# Substitutions in a minibinder against a Psychrobacter JAB domain-containing protein

The target is a JAB domain-containing protein from Psychrobacter.

Target sequence: MCQTMTNHTWFFKNECPIRMVSFDAEVFSVMEKFRQRKYFMQLESCGILMGEKRGMCGEDIHVMHLSTPKITDFRTPAYYKRGVLGHQEHLNRLHGSSQGRIQYLGEWHTHPQKYAKPSSTDYKEWHKTCQYFKDQPVLFFIAGVYGDWIGVQKNKTLYLPDYSNNDYL

Starting binder sequence: MRALQRALDANLDALEAAIDAGDFAGSIAAIADIYADVPRYNAARVDSPESRRFERRAERRFIRLQILFNGRFMGGLPDPRYR

Predicted complex (target, then binder):
Amino acid sequence: MCQTMTNHTWFFKNECPIRMVSFDAEVFSVMEKFRQRKYFMQLESCGILMGEKRGMCGEDIHVMHLSTPKITDFRTPAYYKRGVLGHQEHLNRLHGSSQGRIQYLGEWHTHPQKYAKPSSTDYKEWHKTCQYFKDQPVLFFIAGVYGDWIGVQKNKTLYLPDYSNNDYL
Amino acid sequence: MRALQRALDANLDALEAAIDAGDFAGSIAAIADIYADVPRYNAARVDSPESRRFERRAERRFIRLQILFNGRFMGGLPDPRYR
Repeated sequence: MCQTMTNHTWFFKNECPIRMVSFDAEVFSVMEKFRQRKYFMQLESCGILMGEKRGMCGEDIHVMHLSTPKITDFRTPAYYKRGVLGHQEHLNRLHGSSQGRIQYLGEWHTHPQKYAKPSSTDYKEWHKTCQYFKDQPVLFFIAGVYGDWIGVQKNKTLYLPDYSNNDYL
Repeated sequence: MRALQRALDANLDALEAAIDAGDFAGSIAAIADIYADVPRYNAARVDSPESRRFERRAERRFIRLQILFNGRFMGGLPDPRYR
């Protein structure tokens, strides 16, 4: 058996409507293929995050699936625009086959920088996304070359994690 | 490496021709072929000024062809919508 990717969990402070966000190891395994570490065609990648809300109030977010870049997305080394084709179909299929348990949780994209950090463009787009999803927490994830960034935003308030861990086996 | 560069250029040519002809299915196939070439190229890559020049040129061309593709077939660059 090779490795050895494990679940990773971020925990948020009490003021956040979300207590924790966990990514299944398979989500990271897929995402690793898109980190901008290559020489040729290091295009920014993007997709949606999908999974379940658990706990009495839906406060425990479990990311189980992601969509990946599609042929019709627009991608450059420094910028992306995610299309609808393929991404929405993937979500609709999982939502239907799970009888509504698997749902949209948020979005991911890559940055070419070593340590991911949101840009002013990211914040502007996230503001629009959160206006569309009124009163729902939305997960935003950025995969850098070496270090990742995660936040949960509800309306205009962005929450950052308090701490994190990996569950290695 | 030169064979992989020629294959990439041929697929970029095919993409451009398919876009010019209004051939949506051919354009999709050519983009898929370009994306299939990328890991083959990266696995065989030898870093040199020549390879970096090829890479910059091929990337710029592919970006331009993506703009043309989206303009011709998708009504402009994507606007992400999901539900």

All structures here are computed models of the binder with its target, and the outcomes drawn from them are predictions rather than measurements.

## D79H

Binder Asp79 lies in a loop and only grazes target Arg82 and Val84. What happens when histidine replaces it?

Result: Predicted affinity is essentially unchanged, and the starting design remains the current lead. His79 makes no lasting contact, and binder Ile63 loses touch with target Phe74. The aspartate's charge appears to contribute little.

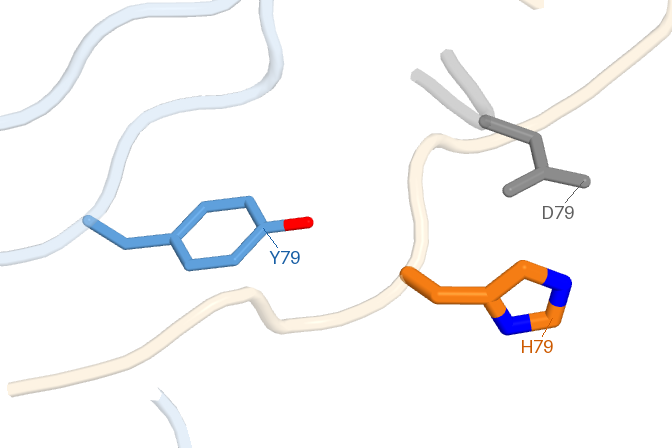
D79H near target Tyr79, with the old binder overlaid on the new pose, the old side chain gray, the new one orange and the target blue. Throughout, dashed lines are the polar contacts of just the one model drawn; the discussion ignores those that don't recur across predictions.

## A58V and E59L

In the binder's third helix, Ala58 rests against target Phe40, while Glu59 contacts target Phe40 and Met41 and hydrogen-bonds to the Met41 backbone. How does a variant with valine at 58 and leucine at 59 fare?

Result: Predicted affinity increases, and this variant becomes the current lead. Val58 keeps the Phe40 contact, while Leu59 trades the glutamate's interactions for packing against target Pro77. Added nonpolar surface probably suits this hydrophobic patch, although this comparison cannot divide the credit between the substitutions.

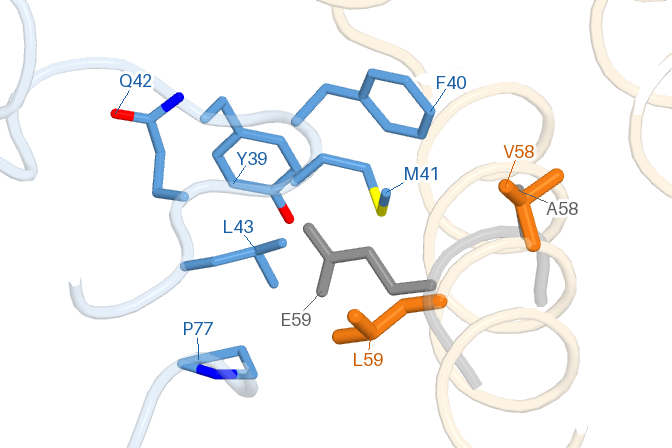
A58V and E59L with target Tyr39, Phe40, Met41, Gln42, Leu43 and Pro77.

## R52P and R81E

Neither binder Arg52, in the third helix, nor binder Arg81, in a loop, touches the target consistently. Does it matter if they become proline and glutamate, respectively?

Result: Predicted affinity decreases, so the pair is dropped. Neither new residue engages the target. Elsewhere, binder Leu59 gains a contact with target Met41, and binder Met74 loses one with target Leu85. Proline may disturb the helix, or the charge reversal may be unfavorable, but the contacts do not settle the cause.

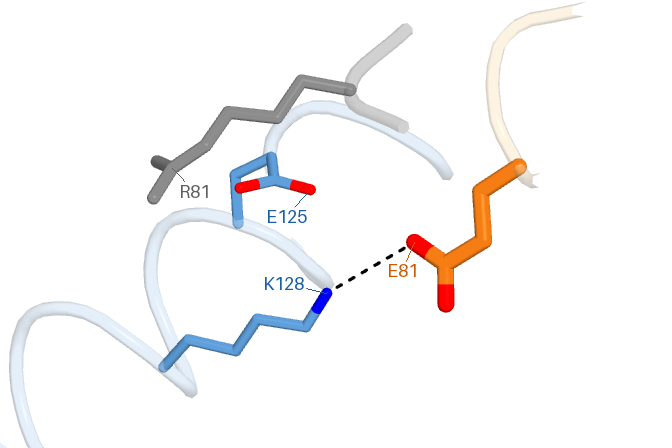
R81E with target Glu125 and Lys128, the old binder superimposed on the new pose.

## Y35F, Q66F and R83H

Binder Tyr35, in the second helix, lies against target Leu43 and Ile71. Binder Gln66, in the third, contacts target Phe74 and hydrogen-bonds to the backbone of target Arg75, while the binder's terminal Arg83 brushes target Tyr80. What follows from phenylalanine at 35 and 66 together with histidine at 83?

Result: Predicted affinity decreases sharply, and the current lead stays. The variant cannot be placed reliably on the target, so its contacts are unknown. Phenylalanine cannot form the glutamine's side-chain hydrogen bond, which is one plausible cause, but any of the substitutions could contribute.

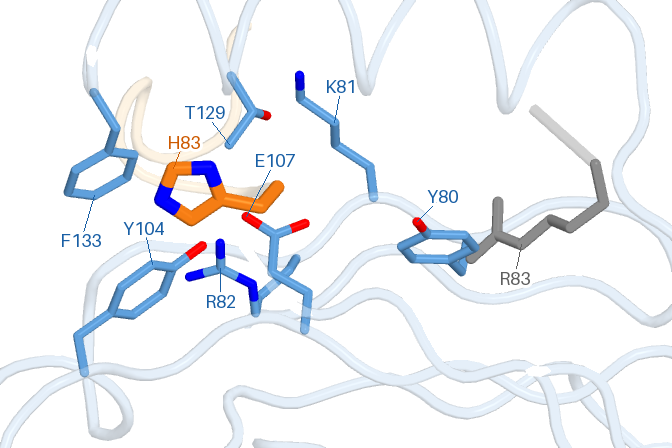
R83H, with the variant overlaid on the earlier design's pose, among target Tyr80, Lys81, Arg82, Tyr104, Glu107, Thr129 and Phe133.

## D79H alongside Val58 and Leu59

In the current lead, the binder's loop residue Asp79 makes only glancing contact with target Lys81. What does histidine do in this background?

Result: Predicted affinity holds about level, and the substitution is not kept. His79 finds no stable partner, and binder Leu77 takes over from Pro78 in packing against target Lys81. The loop seems able to exchange such contacts at little cost.

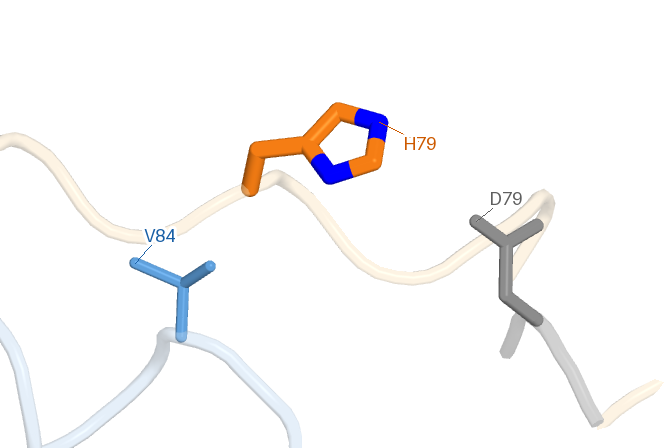
D79H near target Val84, with the old binder laid over the new pose.

## Y35T

The ring of binder Tyr35 reaches from the second helix to target Leu43 and Ile71. What is the effect of threonine here?

Result: There is a large decrease in predicted affinity, and Tyr35 stays. Thr35 has no steady hold on either target residue, although binder Leu59 picks up target Met41. Threonine is probably too short to cover the two aliphatic side chains, and its branching near the backbone may also suit the helix less well.

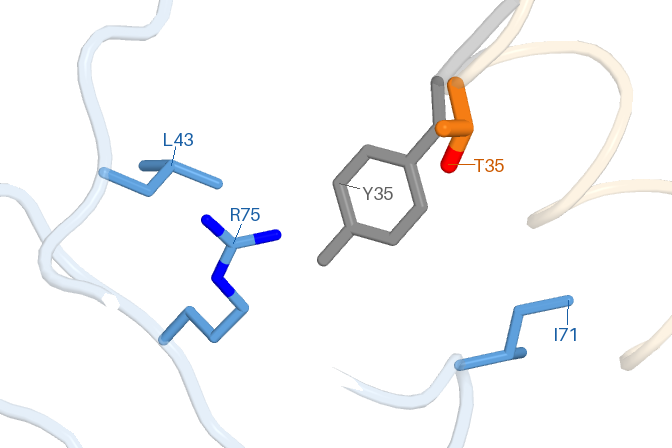
Y35T with target Leu43, Ile71 and Arg75.

## L8F

Leu8, in the binder's first helix, sits against Phe40 in a target loop. How does predicted affinity respond to phenylalanine at position 8?

Result: It stays about the same, so the current lead keeps leucine. Phe8 contacts Phe40 as well, which suggests that either hydrophobic side chain serves and that a ring adds little.

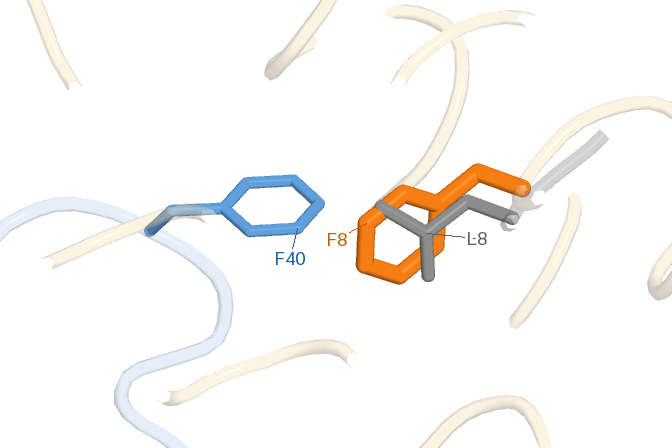
L8F beside target Phe40.

## V38M, I63A and Q66I

Val38, in the binder's second helix, touches target Phe40 and Met41. In its third helix, Ile63 meets target Phe74 and Thr76, and Gln66 lies against Phe74 while hydrogen-bonding to the target's Arg75 backbone. What if these binder residues become methionine, alanine and isoleucine, respectively?

Result: Predicted affinity decreases steeply, and none of the substitutions is carried forward. No dependable binding arrangement emerges. Alanine offers less packing surface, isoleucine lacks a hydrogen-bonding side chain, and methionine may need more room than valine, but their effects cannot be separated.

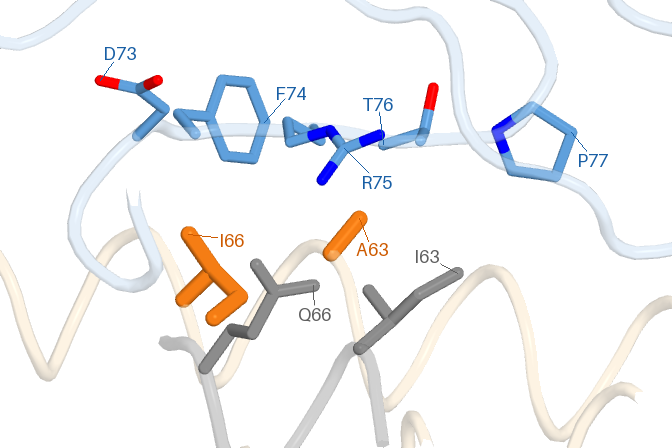
Q66I and I63A with target Asp73, Phe74, Arg75, Thr76 and Pro77.

## I67V and Y82N

Binder Ile67, in the third helix, leans on target Phe74, whereas the binder's loop residue Tyr82 has no regular partner in the current lead. What comes of shortening them to valine and asparagine?

Result: Predicted affinity shows no clear change, and the current lead is retained. Val67 still reaches Phe74, and Asn82 does not settle on the target. The extra carbon of isoleucine appears dispensable as long as the contact survives.

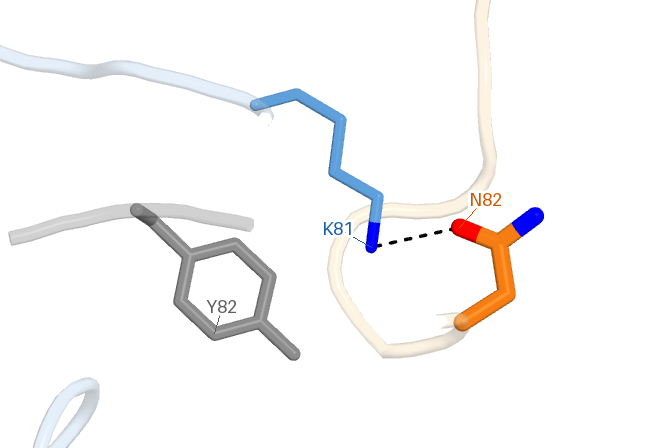
Y82N near target Lys81, with the old binder superimposed on the new pose.

## F69Q

Phe69, late in the binder's third helix, packs against Thr72 in a target loop. How does the variant with glutamine compare?

Result: Predicted affinity decreases greatly, so Phe69 is kept. Gln69 makes no persistent contact, and binder Met74 loses target Leu85, though binder Ala32 gains target Ile71. Threonine is polar but also has a methyl group, and a broad ring probably covers it better than a flexible amide does.

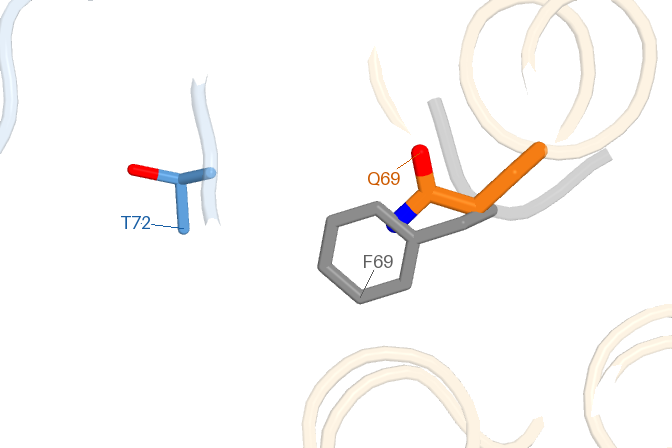
F69Q beside target Thr72.

## Y41F

Binder Tyr41, in the second helix, contacts target Phe40. What happens when a change to phenylalanine removes its hydroxyl group?

Result: The variant roughly matches the current lead in predicted affinity and is not adopted. Phe41 preserves the contact, and binder Asn42 adds one with target Lys38. The ring, rather than the hydroxyl, seems to do the work.

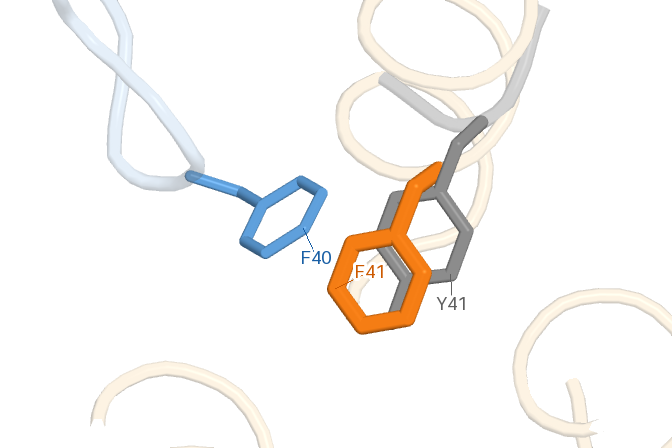
Y41F beside target Phe40.

## V58I, D79H and R83Q

Binder Val58 packs against target Phe40 from the third helix. In the binder's tail, Asp79 and Arg83 lightly touch target Lys81 and Tyr80, respectively. What is the combined effect of isoleucine at 58, histidine at 79 and glutamine at 83?

Result: Predicted affinity increases, and all three substitutions enter the current lead. Ile58 stays against Phe40, His79 skims target Val84, and Gln83 has no lasting contact. Fuller packing around Phe40 is a reasonable explanation, since D79H alone makes little difference, but no variant isolates V58I or R83Q.

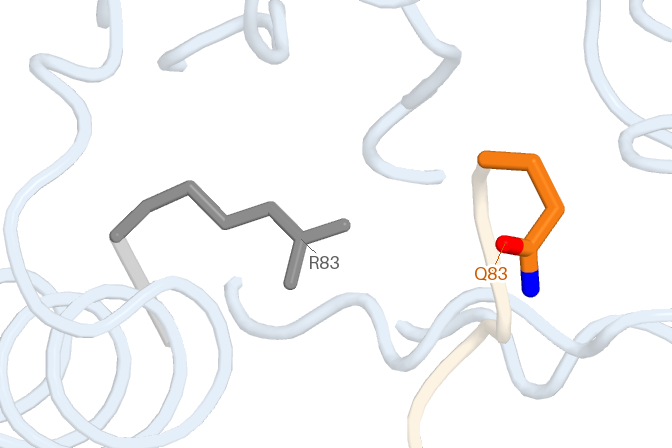
R83Q, with the old binder overlaid on the new pose and no target residue near enough to draw.

## R45S and L77F

Two binder loop residues change here: Arg45, which lies against target Tyr39, and Leu77, which contacts target Phe74. How do serine at 45 and phenylalanine at 77 fare?

Result: The pair decreases predicted affinity and is set aside. Phe77 touches both Phe74 and target Lys81, but Ser45 lets go of Tyr39. Binder Phe62, Ile63 and Met74 also lose their respective contacts with target Leu43, Phe74 and Leu85. The cost could come from uncovering Tyr39, from the larger ring shifting the binder, or from both.

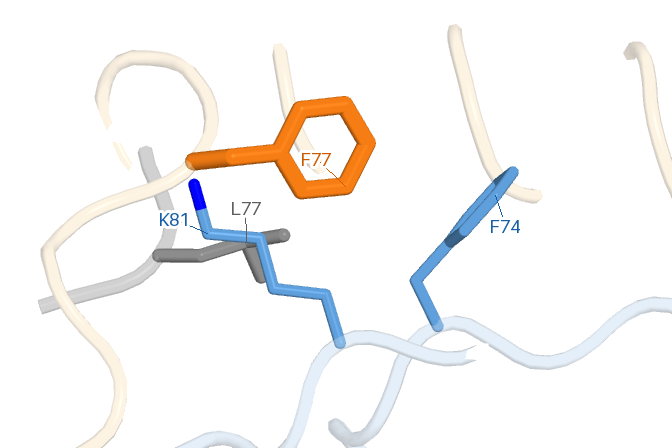
L77F with target Phe74 and Lys81.

## V38R

From the binder's second helix, Val38 meets target Phe40 and Met41. What does arginine do in its place?

Result: Predicted affinity decreases, and valine stays. Arg38 packs against Met41 and hydrogen-bonds to its backbone, but leaves Phe40 and comes close to the positive charge of target Arg75. Binder Ile34 gains Met41, while binder Phe62 loses target Leu43. Charge repulsion and disturbed packing probably outweigh the new hydrogen bond.

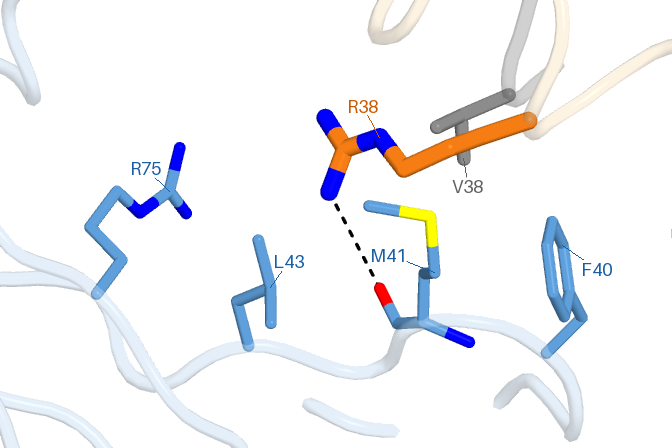
V38R with target Phe40, Met41, Leu43 and Arg75.

## F62R

Phe62, midway along the binder's third helix, rests on target Met41 and Leu43. What follows when it becomes arginine?

Result: A large decrease in predicted affinity leaves the current lead in place. The modeled complex is too uncertain to assign contacts. A likely reason is that a charged group is costly to bury against two nonpolar side chains that the ring otherwise covers.

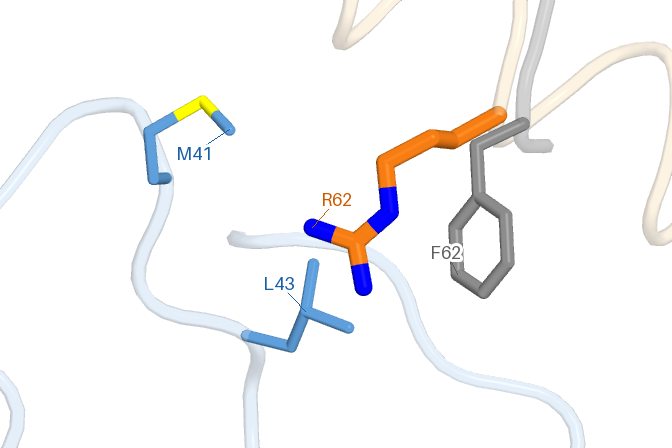
F62R with target Met41 and Leu43.

## L59E

Binder Leu59, in the third helix, contacts target Pro77. What happens if the starting design's glutamate returns?

Result: With glutamate, predicted affinity decreases, so leucine is retained. Glu59 again packs against target Met41 and hydrogen-bonds to its backbone, but the Pro77 contact goes. This variant isolates position 59 and suggests that nonpolar packing is worth more here than a hydrogen bond from a side chain that must shed water to make it.

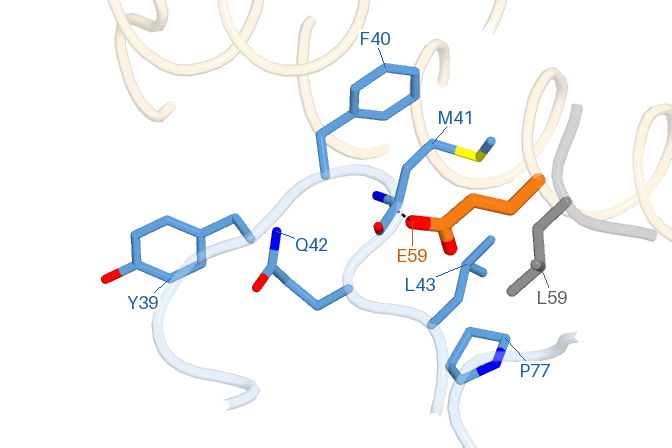
L59E with target Tyr39, Phe40, Met41, Gln42, Leu43 and Pro77.

## P78D

Pro78, in the binder's tail, makes only marginal contact with target Arg82. How does aspartate at this position affect the design?

Result: Predicted affinity increases, making this variant the current lead. Asp78 has no steady contact of its own, but binder His79 now packs against target Tyr79. Binder Tyr82 gives up target Ile48 and Arg82, including a hydrogen bond to the latter, and settles against target Phe74 and Thr76. Removing proline's backbone constraint may allow the tail to rearrange, so the benefit is probably indirect.

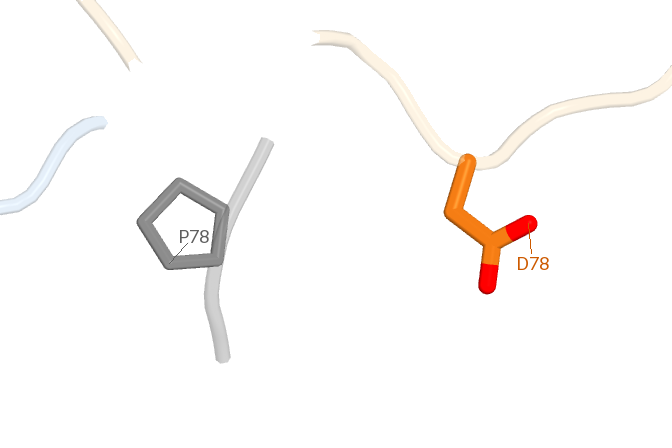
P78D, with the old binder laid over the new pose and no target residue close enough to show.

## The final design and what the target wants

The best design overall is the P78D variant, which differs from the start by A58I, E59L, P78D, D79H and R83Q. Its predicted affinity is far higher than that of the starting design, and its interface is modeled with confidence.

Final binder sequence: MRALQRALDANLDALEAAIDAGDFAGSIAAIADIYADVPRYNAARVDSPESRRFERRILRRFIRLQILFNGRFMGGLDHPRYQ

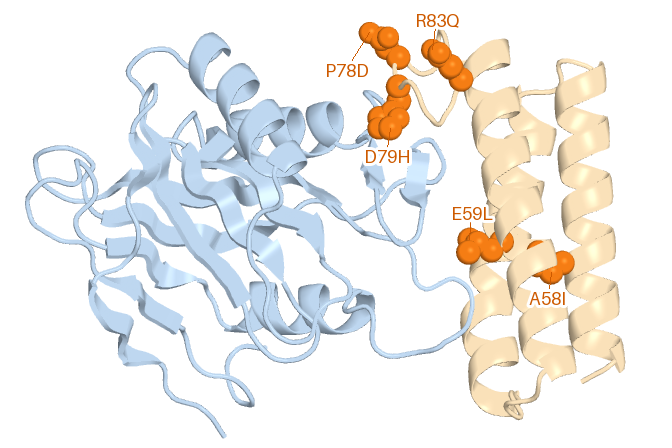
The whole final complex, with the target pale blue, the binder pale orange and the side chains that differ from the start as orange spheres.

The predictions favor a largely hydrophobic surface around the target loop bearing Phe40, Met41 and Leu43. Binder Leu8, Val38, Tyr41 and Ile58 surround Phe40, while binder Asn42 hydrogen-bonds to that loop's backbone. Large aromatic side chains suit binder position 35, against target Leu43 and Ile71, and position 62, against target Met41 and Leu43. At binder position 59, leucine is preferred to glutamate and reaches target Met41 and Pro77. Phenylalanine is tolerated at binder positions 8 and 41 without a clear gain.

Along the target stretch from Thr72 to Thr76, the favored designs keep an aromatic ring at binder position 69 and aliphatic side chains at 63, 67 and 77. They also keep binder Gln66, with its hydrogen bond to the target's Arg75 backbone, although it is only ever replaced in combination. The binder's tail is more permissive, and aspartate is favored over proline at 78, apparently through the contacts its neighbors make.

The predictions argue against arginine at binder positions 38 and 62, and against trading the rings at 35 and 69 for smaller polar side chains. They also disfavor the pairs R52P with R81E and R45S with L77F, though the cause within each pair is unresolved. At both 38 and 59, they favor a nonpolar side chain over a charged one, even when the charged one adds a hydrogen bond.